Substitutions in a minibinder against an Hsp90 ATPase activator homologue

Our target is the Activator of Hsp90 ATPase homologue 1/2-like C-terminal domain-containing protein from Actinomycetes.

Target sequence: MTTRPPGDPGLTTARSSSTARTDRGYSTSYTVEQSPEEVFAAILDVRAWWTGQVEGRTDEVGAEFSYRHPPQHYSLQRVVELEPGRRVVWRVTDSHLSFISEPGEWTGSEIVFDIVSAAGGTELRFTHVGLVPDVECFDACSMAWVHYVNGSLRSLITTGAGLPDPW

Starting binder: DEEEREDEEEDEELEYIRKLLRLFFILIMMIQILQERLNRASNSDDKDEDGEDDEELVKQLRKLRQKFLKKMRELFEEFQELLRAR

Co-folded model of the target and the binder:
Amino acid sequence: MTTRPPGDPGLTTARSSSTARTDRGYSTSYTVEQSPEEVFAAILDVRAWWTGQVEGRTDEVGAEFSYRHPPQHYSLQRVVELEPGRRVVWRVTDSHLSFISEPGEWTGSEIVFDIVSAAGGTELRFTHVGLVPDVECFDACSMAWVHYVNGSLRSLITTGAGLPDPW
Amino acid sequence: DEEEREDEEEDEELEYIRKLLRLFFILIMMIQILQERLNRASNSDDKDEDGEDDEELVKQLRKLRQKFLKKMRELFEEFQELLRAR
Repeated sequence: MTTRPPGDPGLTTARSSSTARTDRGYSTSYTVEQSPEEVFAAILDVRAWWTGQVEGRTDEVGAEFSYRHPPQHYSLQRVVELEPGRRVVWRVTDSHLSFISEPGEWTGSEIVFDIVSAAGGTELRFTHVGLVPDVECFDACSMAWVHYVNGSLRSLITTGAGLPDPW
Repeated sequence: DEEEREDEEEDEELEYIRKLLRLFFILIMMIQILQERLNRASNSDDKDEDGEDDEELVKQLRKLRQKFLKKMRELFEEFQELLRAR
């Protein structure tokens, strides 16, 4: 009836790739030719790429800004990290997504932009920590992030203008 | 500036992506409407003049909402394939 063998400490192969796949949240990445400073500046210009109704400061640690896309989406983000040319982190402190059964599902999650110099340019890595496949809005919210991050933000970085919403 | 140019294939792909995004937004709106009706039905104790059974209405609303959620997943999968192909 004992089911716990004690011989696990002999395994020395740490597979960091398996920990990277343990559901931190939706993520995407891409490389652009622009500098890390240009990428960082574009991220902070939230109104230019996350094209709903953005109110509040987006460029100062401790500031909060709201994002609305009526009637489906309200969320409030607090800027918790700003490392110029390297990293931006938002904590979602309030939310109401009216198309799901638990509309506060974003609250407590984090939205993370990592900027890494790479051969041939600058890599942007986007992660929405907590937006995992098990949550109700995963498919819908991830698809919206594809439009806003891979589409609109990338366009802002590379051409100077974000993309309008297609609807 | 010729919409008949050979580059027109790339323009058509972008327009298809935009159509998928429109459909995605429409699906969200329909799912939201169904969720609101489910919320009303679960709170209802009323017996309308129609004699409609709230239990049957809830069952039908859940079925329809699940249909749209399945379409949403299929749409997201298709969108991901387009991104992989660049």

Every structure and binding outcome here is a computational prediction, and none comes from an assay.

We begin with p.Phe76Lys, in the binder's second helix, where phenylalanine packs against the target's Asp139, Ser142 and Met143. The predicted consequence is strengthened binding, and this becomes our working design. Lysine keeps the packing on Met143 and adds a salt bridge to Asp139 and a hydrogen bond to Ser142, although the binder's Gln32 loses its bond to the target's Gln72. A long chain with a charged tip probably suits this partly polar patch better than a ring does.

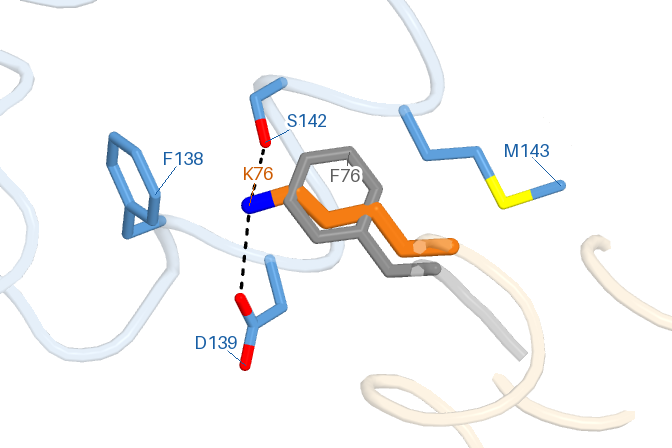
Close-up of p.Phe76Lys, with the old side chain gray, the new one orange, and target residues including Asp139, Ser142 and Met143 blue. In every panel, a dashed line is a polar contact in that particular model; only those that persist from model to model count as bonds in the text.

In the first helix, p.Phe25Trp replaces a ring that rests on the target's His69 and Asp165. With this substitution, the complex is predicted to form about as readily as before. Tryptophan leans on the target's Trp167 instead, apparently an even trade, and we keep phenylalanine.

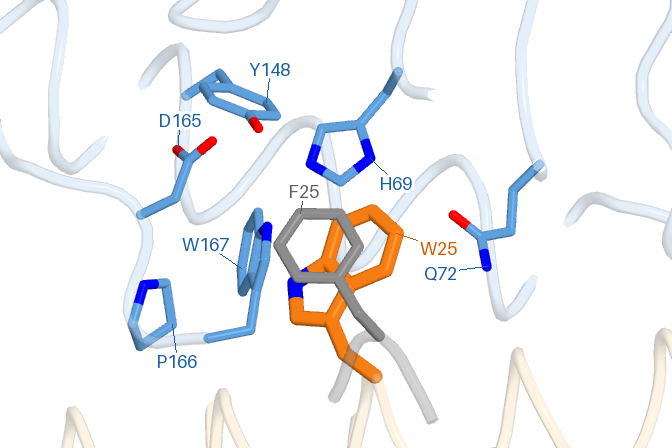
p.Phe25Trp with the target's His69, Asp165 and Trp167.

Farther along that helix, p.Gln35Ser shortens a side chain lying against the target's loop at Phe99, Ile100 and Ser101. This variant's predicted binding falls far below the working design's. No reliable pose emerges, so we can only infer that serine is too small to pack against the loop. Glutamine stays.

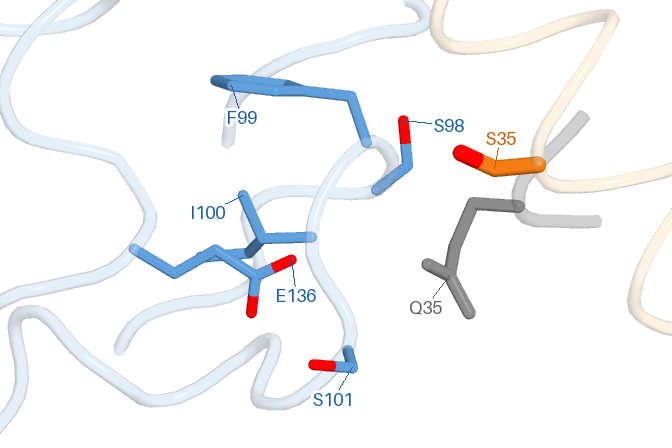
p.Gln35Ser beside the target's Phe99, Ile100 and Ser101.

Now take p.Leu21Tyr, also in the first helix, where leucine packs against the target's His147. For this binder, the modelled association is strongly disfavored relative to the working design. Its placement on the target is uncertain, but a rigid phenol may not fit where the smaller leucine does. We retain leucine.

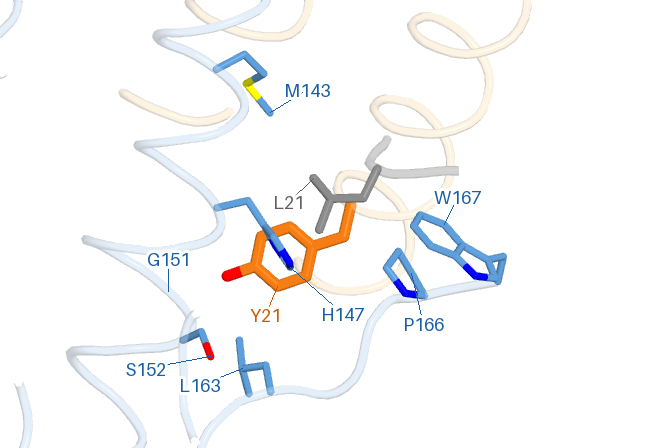
p.Leu21Tyr among the target's Met143, His147 and Pro166.

In the second helix, p.Phe79Tyr adds a hydroxyl to a ring sitting on Met143, Val146 and His147 of a target helix. The outcome is a predicted gain in binding, so we carry it forward. Tyrosine keeps that packing and hydrogen-bonds to His147, which plausibly accounts for the gain. Elsewhere, the binder's Gln32 gains bonds to the target's Gln72 and Ser98, and its Leu83 meets Asn150, while its Lys76 loses the salt bridge.

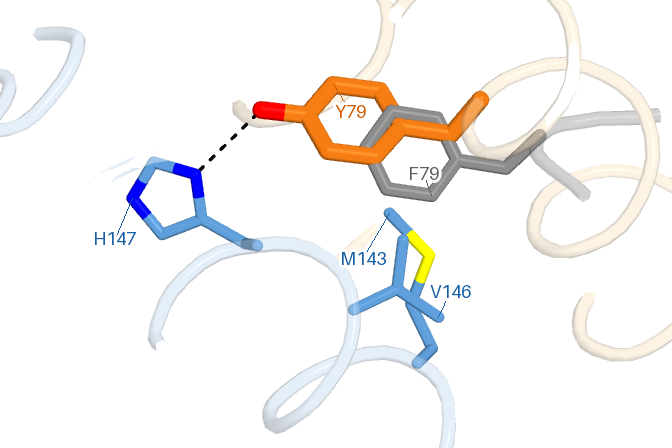
p.Phe79Tyr against the target's Met143, Val146 and His147.

Near the end of the same helix, p.Leu82Thr changes a residue with no lasting contact with the target. The predicted consequence is greatly weakened binding, and we leave it behind. There is no trustworthy pose, and contacts don't explain the result. Threonine favors helices less than leucine does, so the binder's own fold may suffer.

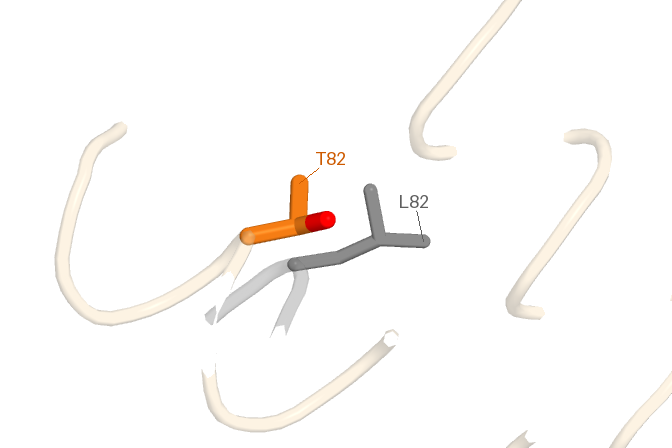
p.Leu82Thr laid onto the earlier pose, with no target residue near enough to draw.

Consider p.Leu69Phe, at a second-helix position that only grazes the target's Asp139. If the binder takes this substitution, its complex is expected to form less readily. The ring merely brushes the target's Glu136, Asp139 and Ala140, and the binder shifts: its Leu21 leaves His147 and Pro166 for Met143, and its Arg22 also leaves Pro166. The extra bulk seems to disturb the fit, so leucine remains.

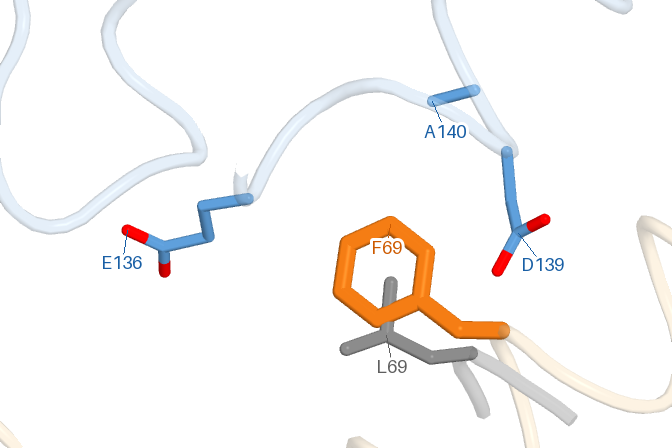
p.Leu69Phe near the target's Glu136, Asp139 and Ala140.

Back in the first helix, p.Phe24Asp replaces a ring covering the target's Ala140, Met143 and Ala144. In the prediction, this variant underperforms the working design, and we set it aside. Aspartate hardly reaches Ala140, the pose moves, and the binder's Gln32 loses its bond to the target's Gln72. A short, charged side chain is probably poor cover for this nonpolar patch.

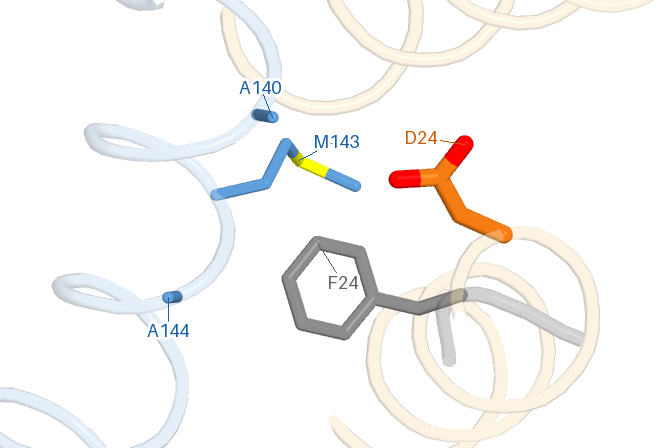
p.Phe24Asp facing the target's Ala140, Met143 and Ala144.

With p.Lys76Gln, we change the lysine that now hydrogen-bonds to the target's Ser142 and packs on Ser142 and Met143. The computed association is heavily disfavored, so lysine stays. Glutamine holds only Met143, and the bonds from the binder's Tyr79 to His147 and from its Gln32 to Ser98 disappear. Polarity alone seems insufficient here; lysine's reach, its charge near the acidic Asp139, or both may matter.

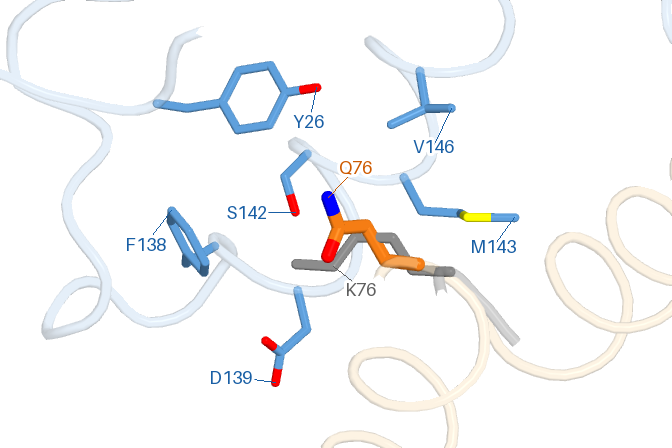
p.Lys76Gln with the target's Asp139, Ser142 and Met143.

The substitution p.Phe24Ala trims the ring over the target's Ala140, Met143 and Ala144 to a methyl group. The outcome is a predicted loss of binding, and we keep the ring. Alanine makes no stable contact, and the binder slides, its Arg18 pairing with the target's Asp165 while its Leu21 and Arg22 leave Pro166. Since alanine and aspartate both lose ground, missing nonpolar bulk is the likely common cause.

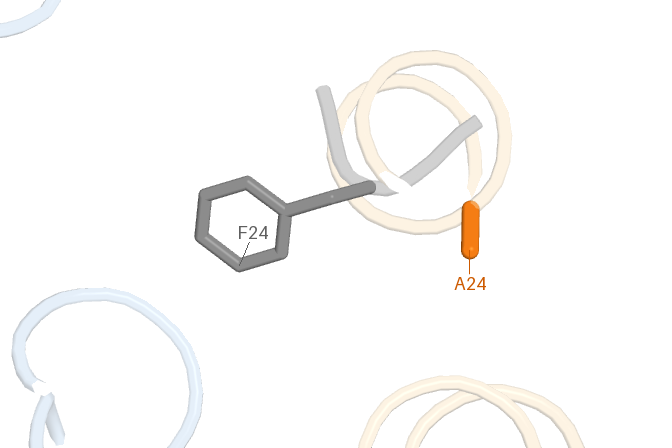
p.Phe24Ala with the old binder laid onto the new pose and no target residue near enough to draw.

In p.Gln35Thr, the outgoing glutamine packs along the target's Phe99, Ile100 and Ser101 and bonds to the backbone of Ser101. The predicted consequence is preserved binding, and the working design is unchanged. Threonine bonds to the backbone of Phe99 instead and packs on Phe99 and Ile100. Remember serine: threonine's extra methyl may supply the packing that serine lacks.

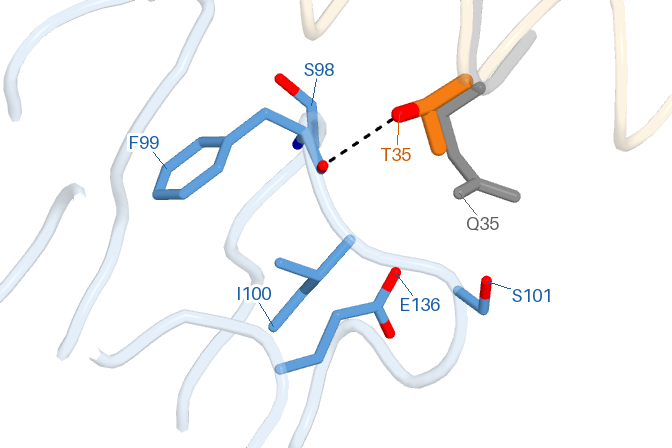
p.Gln35Thr beside the target's Phe99, Ile100 and Ser101.

Next, p.Tyr79Arg replaces the ring that packs on the target's Met143, Val146 and His147 and bonds to that histidine. With arginine here, the complex is predicted to form far less readily, so we keep tyrosine. No dependable pose is found. Arginine can donate hydrogen bonds, but it probably cannot replace the aromatic face that phenylalanine and tyrosine share.

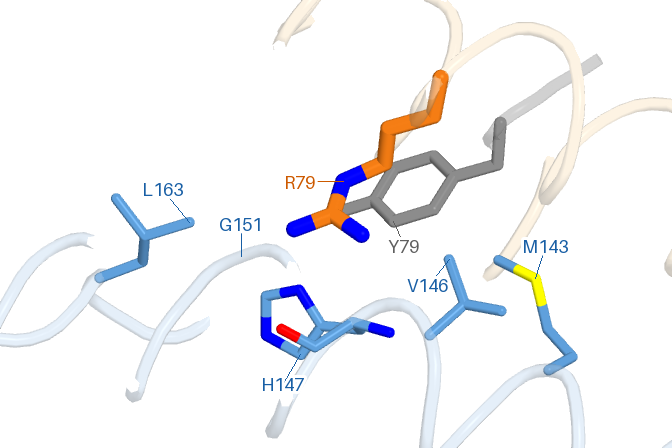
p.Tyr79Arg laid onto the earlier pose, by the target's Met143, Val146 and His147.

In the first helix, p.Gln32Asp changes a residue that hydrogen-bonds to the target's Gln72 and Ser98 and packs on Ser98 and Phe99. This variant's modelled binding trails the working design's by a wide margin, and we drop it. The pose is unresolved. Aspartate is shorter, charged and normally unable to donate a hydrogen bond, any of which could matter.

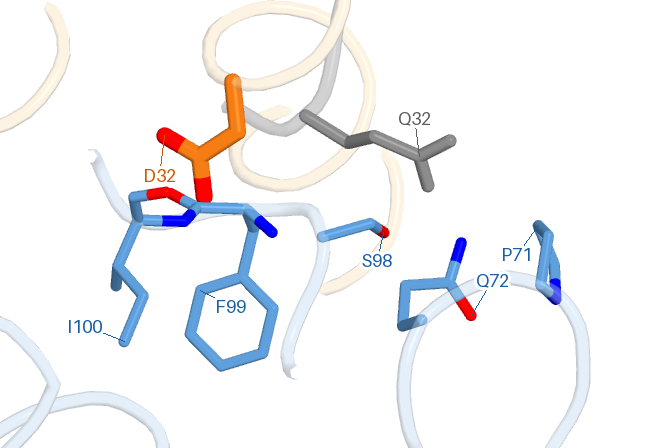
p.Gln32Asp laid onto the earlier pose, by the target's Gln72, Ser98 and Phe99.

The substitution p.Arg22Glu reverses the charge of a first-helix residue resting on the target's Pro166. Here the predicted association is strongly disfavored, and arginine stays. We have no credible pose to inspect, but glutamate may be repelled by the target's neighboring Asp165, or may cover the proline less well.

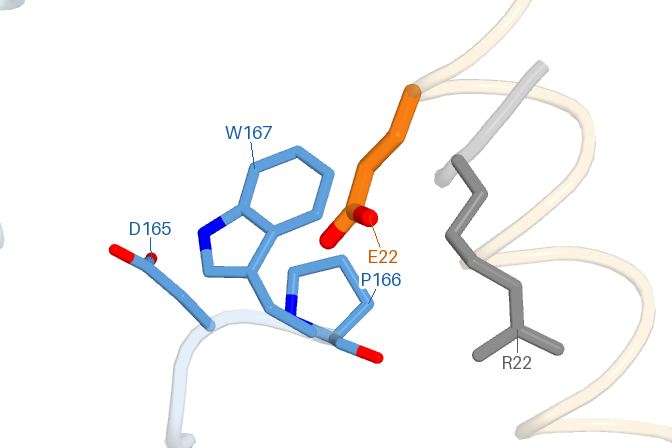
p.Arg22Glu laid onto the earlier pose, by the target's Asp165, Pro166 and Trp167.

In the second helix, p.Leu75Phe enlarges a side chain that just skims the target's Met143. The outcome is a large predicted loss of binding, so we keep leucine. Phenylalanine finds no consistent target contact, and the binder's Gln32 loses its bonds to Gln72 and Ser98. Local contacts explain little; perhaps the ring disturbs how the binder's helices pack together.

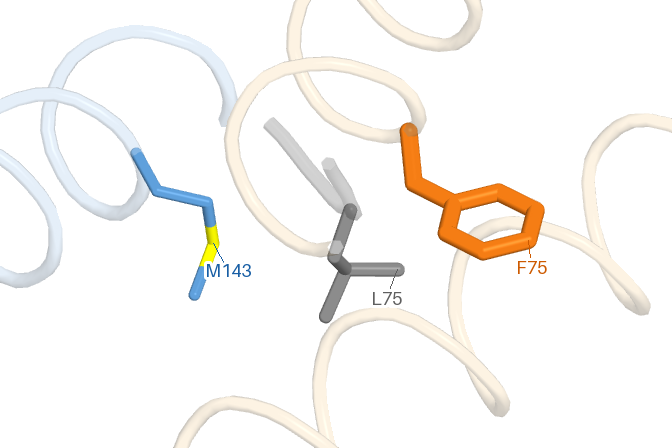
p.Leu75Phe near the target's Met143.

Earlier in that helix, p.Arg65Lys replaces an arginine that forms a salt bridge with the target's Glu136 and bonds to the backbone of Phe99. The predicted consequence is strengthened binding, and this becomes the working design. Lysine keeps only the salt bridge, while the binder's Ile28 leaves Ala140 and its Gln32 loses the bond to Ser98. These contacts don't explain the gain, though a slimmer cation may fit more easily.

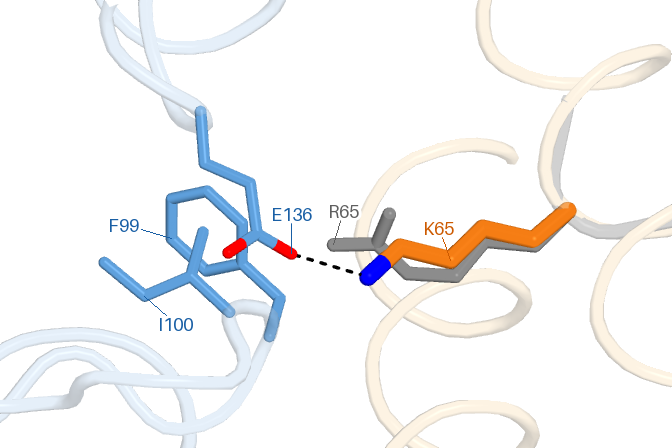
p.Arg65Lys with the old binder laid onto the new pose, by the target's Phe99, Ile100 and Glu136.

In the first helix, p.Ile28Val removes a carbon from a side chain packed against the target's Gln72 and Phe99. The complex is expected to form about as readily, and we stay with isoleucine. Valine keeps both partners, although the binder's Met72 and Leu75 lose touch with the target's Met143. Either branched, nonpolar residue appears to serve.

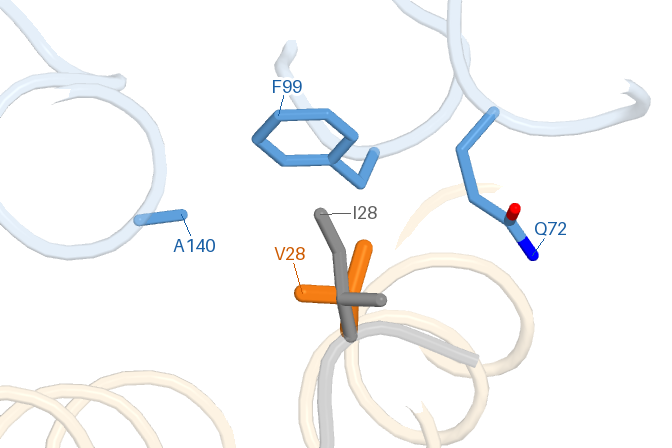
p.Ile28Val with the target's Gln72, Phe99 and Ala140.

With p.Leu69Ile, we reshape the side chain that lightly touches the target's Asp139. This variant's predicted binding parallels the working design's, so it is not carried forward. Isoleucine packs on Asp139, to no evident benefit. Alongside phenylalanine, this suggests that the position tolerates a new shape more easily than added bulk.

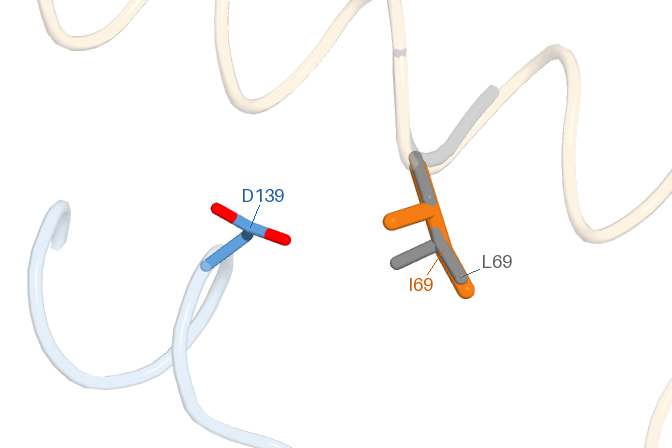
p.Leu69Ile next to the target's Asp139.

The best design overall therefore carries p.Arg65Lys, p.Phe76Lys and p.Phe79Tyr. It is predicted to bind far better than the starting binder, with a confidently modelled interface.

Final binder: DEEEREDEEEDEELEYIRKLLRLFFILIMMIQILQERLNRASNSDDKDEDGEDDEELVKQLRKLKQKFLKKMRELKEEYQELLRAR

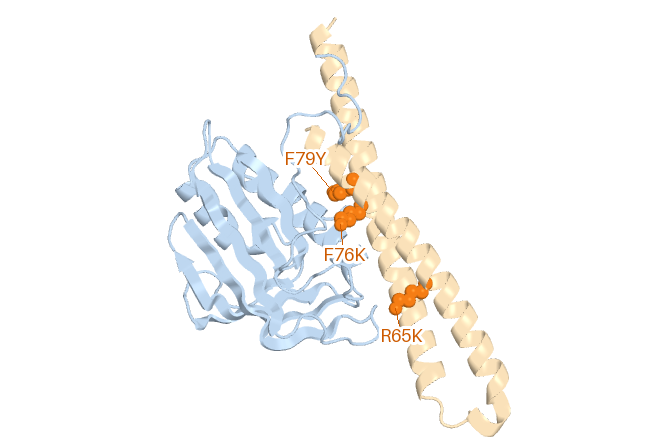
The whole final complex, with the target pale blue, the binder pale orange, and side chains that differ from the start as orange spheres.

So what does this target want? Along its helix from Asp139 to His147, the predictions favor aromatic cover with polar tips at the edges. That means phenylalanine at binder position 24, tyrosine at 79 to pack and bond to the target's His147, and lysine at 76 to reach its Ser142. At binder position 65, they favor lysine over arginine opposite the target's Glu136.

Around the target's Phe99 loop, they favor glutamine at binder position 32, glutamine or threonine at 35, and isoleucine or valine at 28. Near the target's Pro166 and Trp167, they favor the binder's Leu21 and Arg22, with either phenylalanine or tryptophan at 25.

Within the binder, the predictions argue against acids at 22, 24 and 32, alanine at 24, serine at 35, glutamine at 76, arginine at 79, and rings at 21, 69 and 75. They also favor keeping Leu82, a reminder that a residue can matter without steadily touching the target.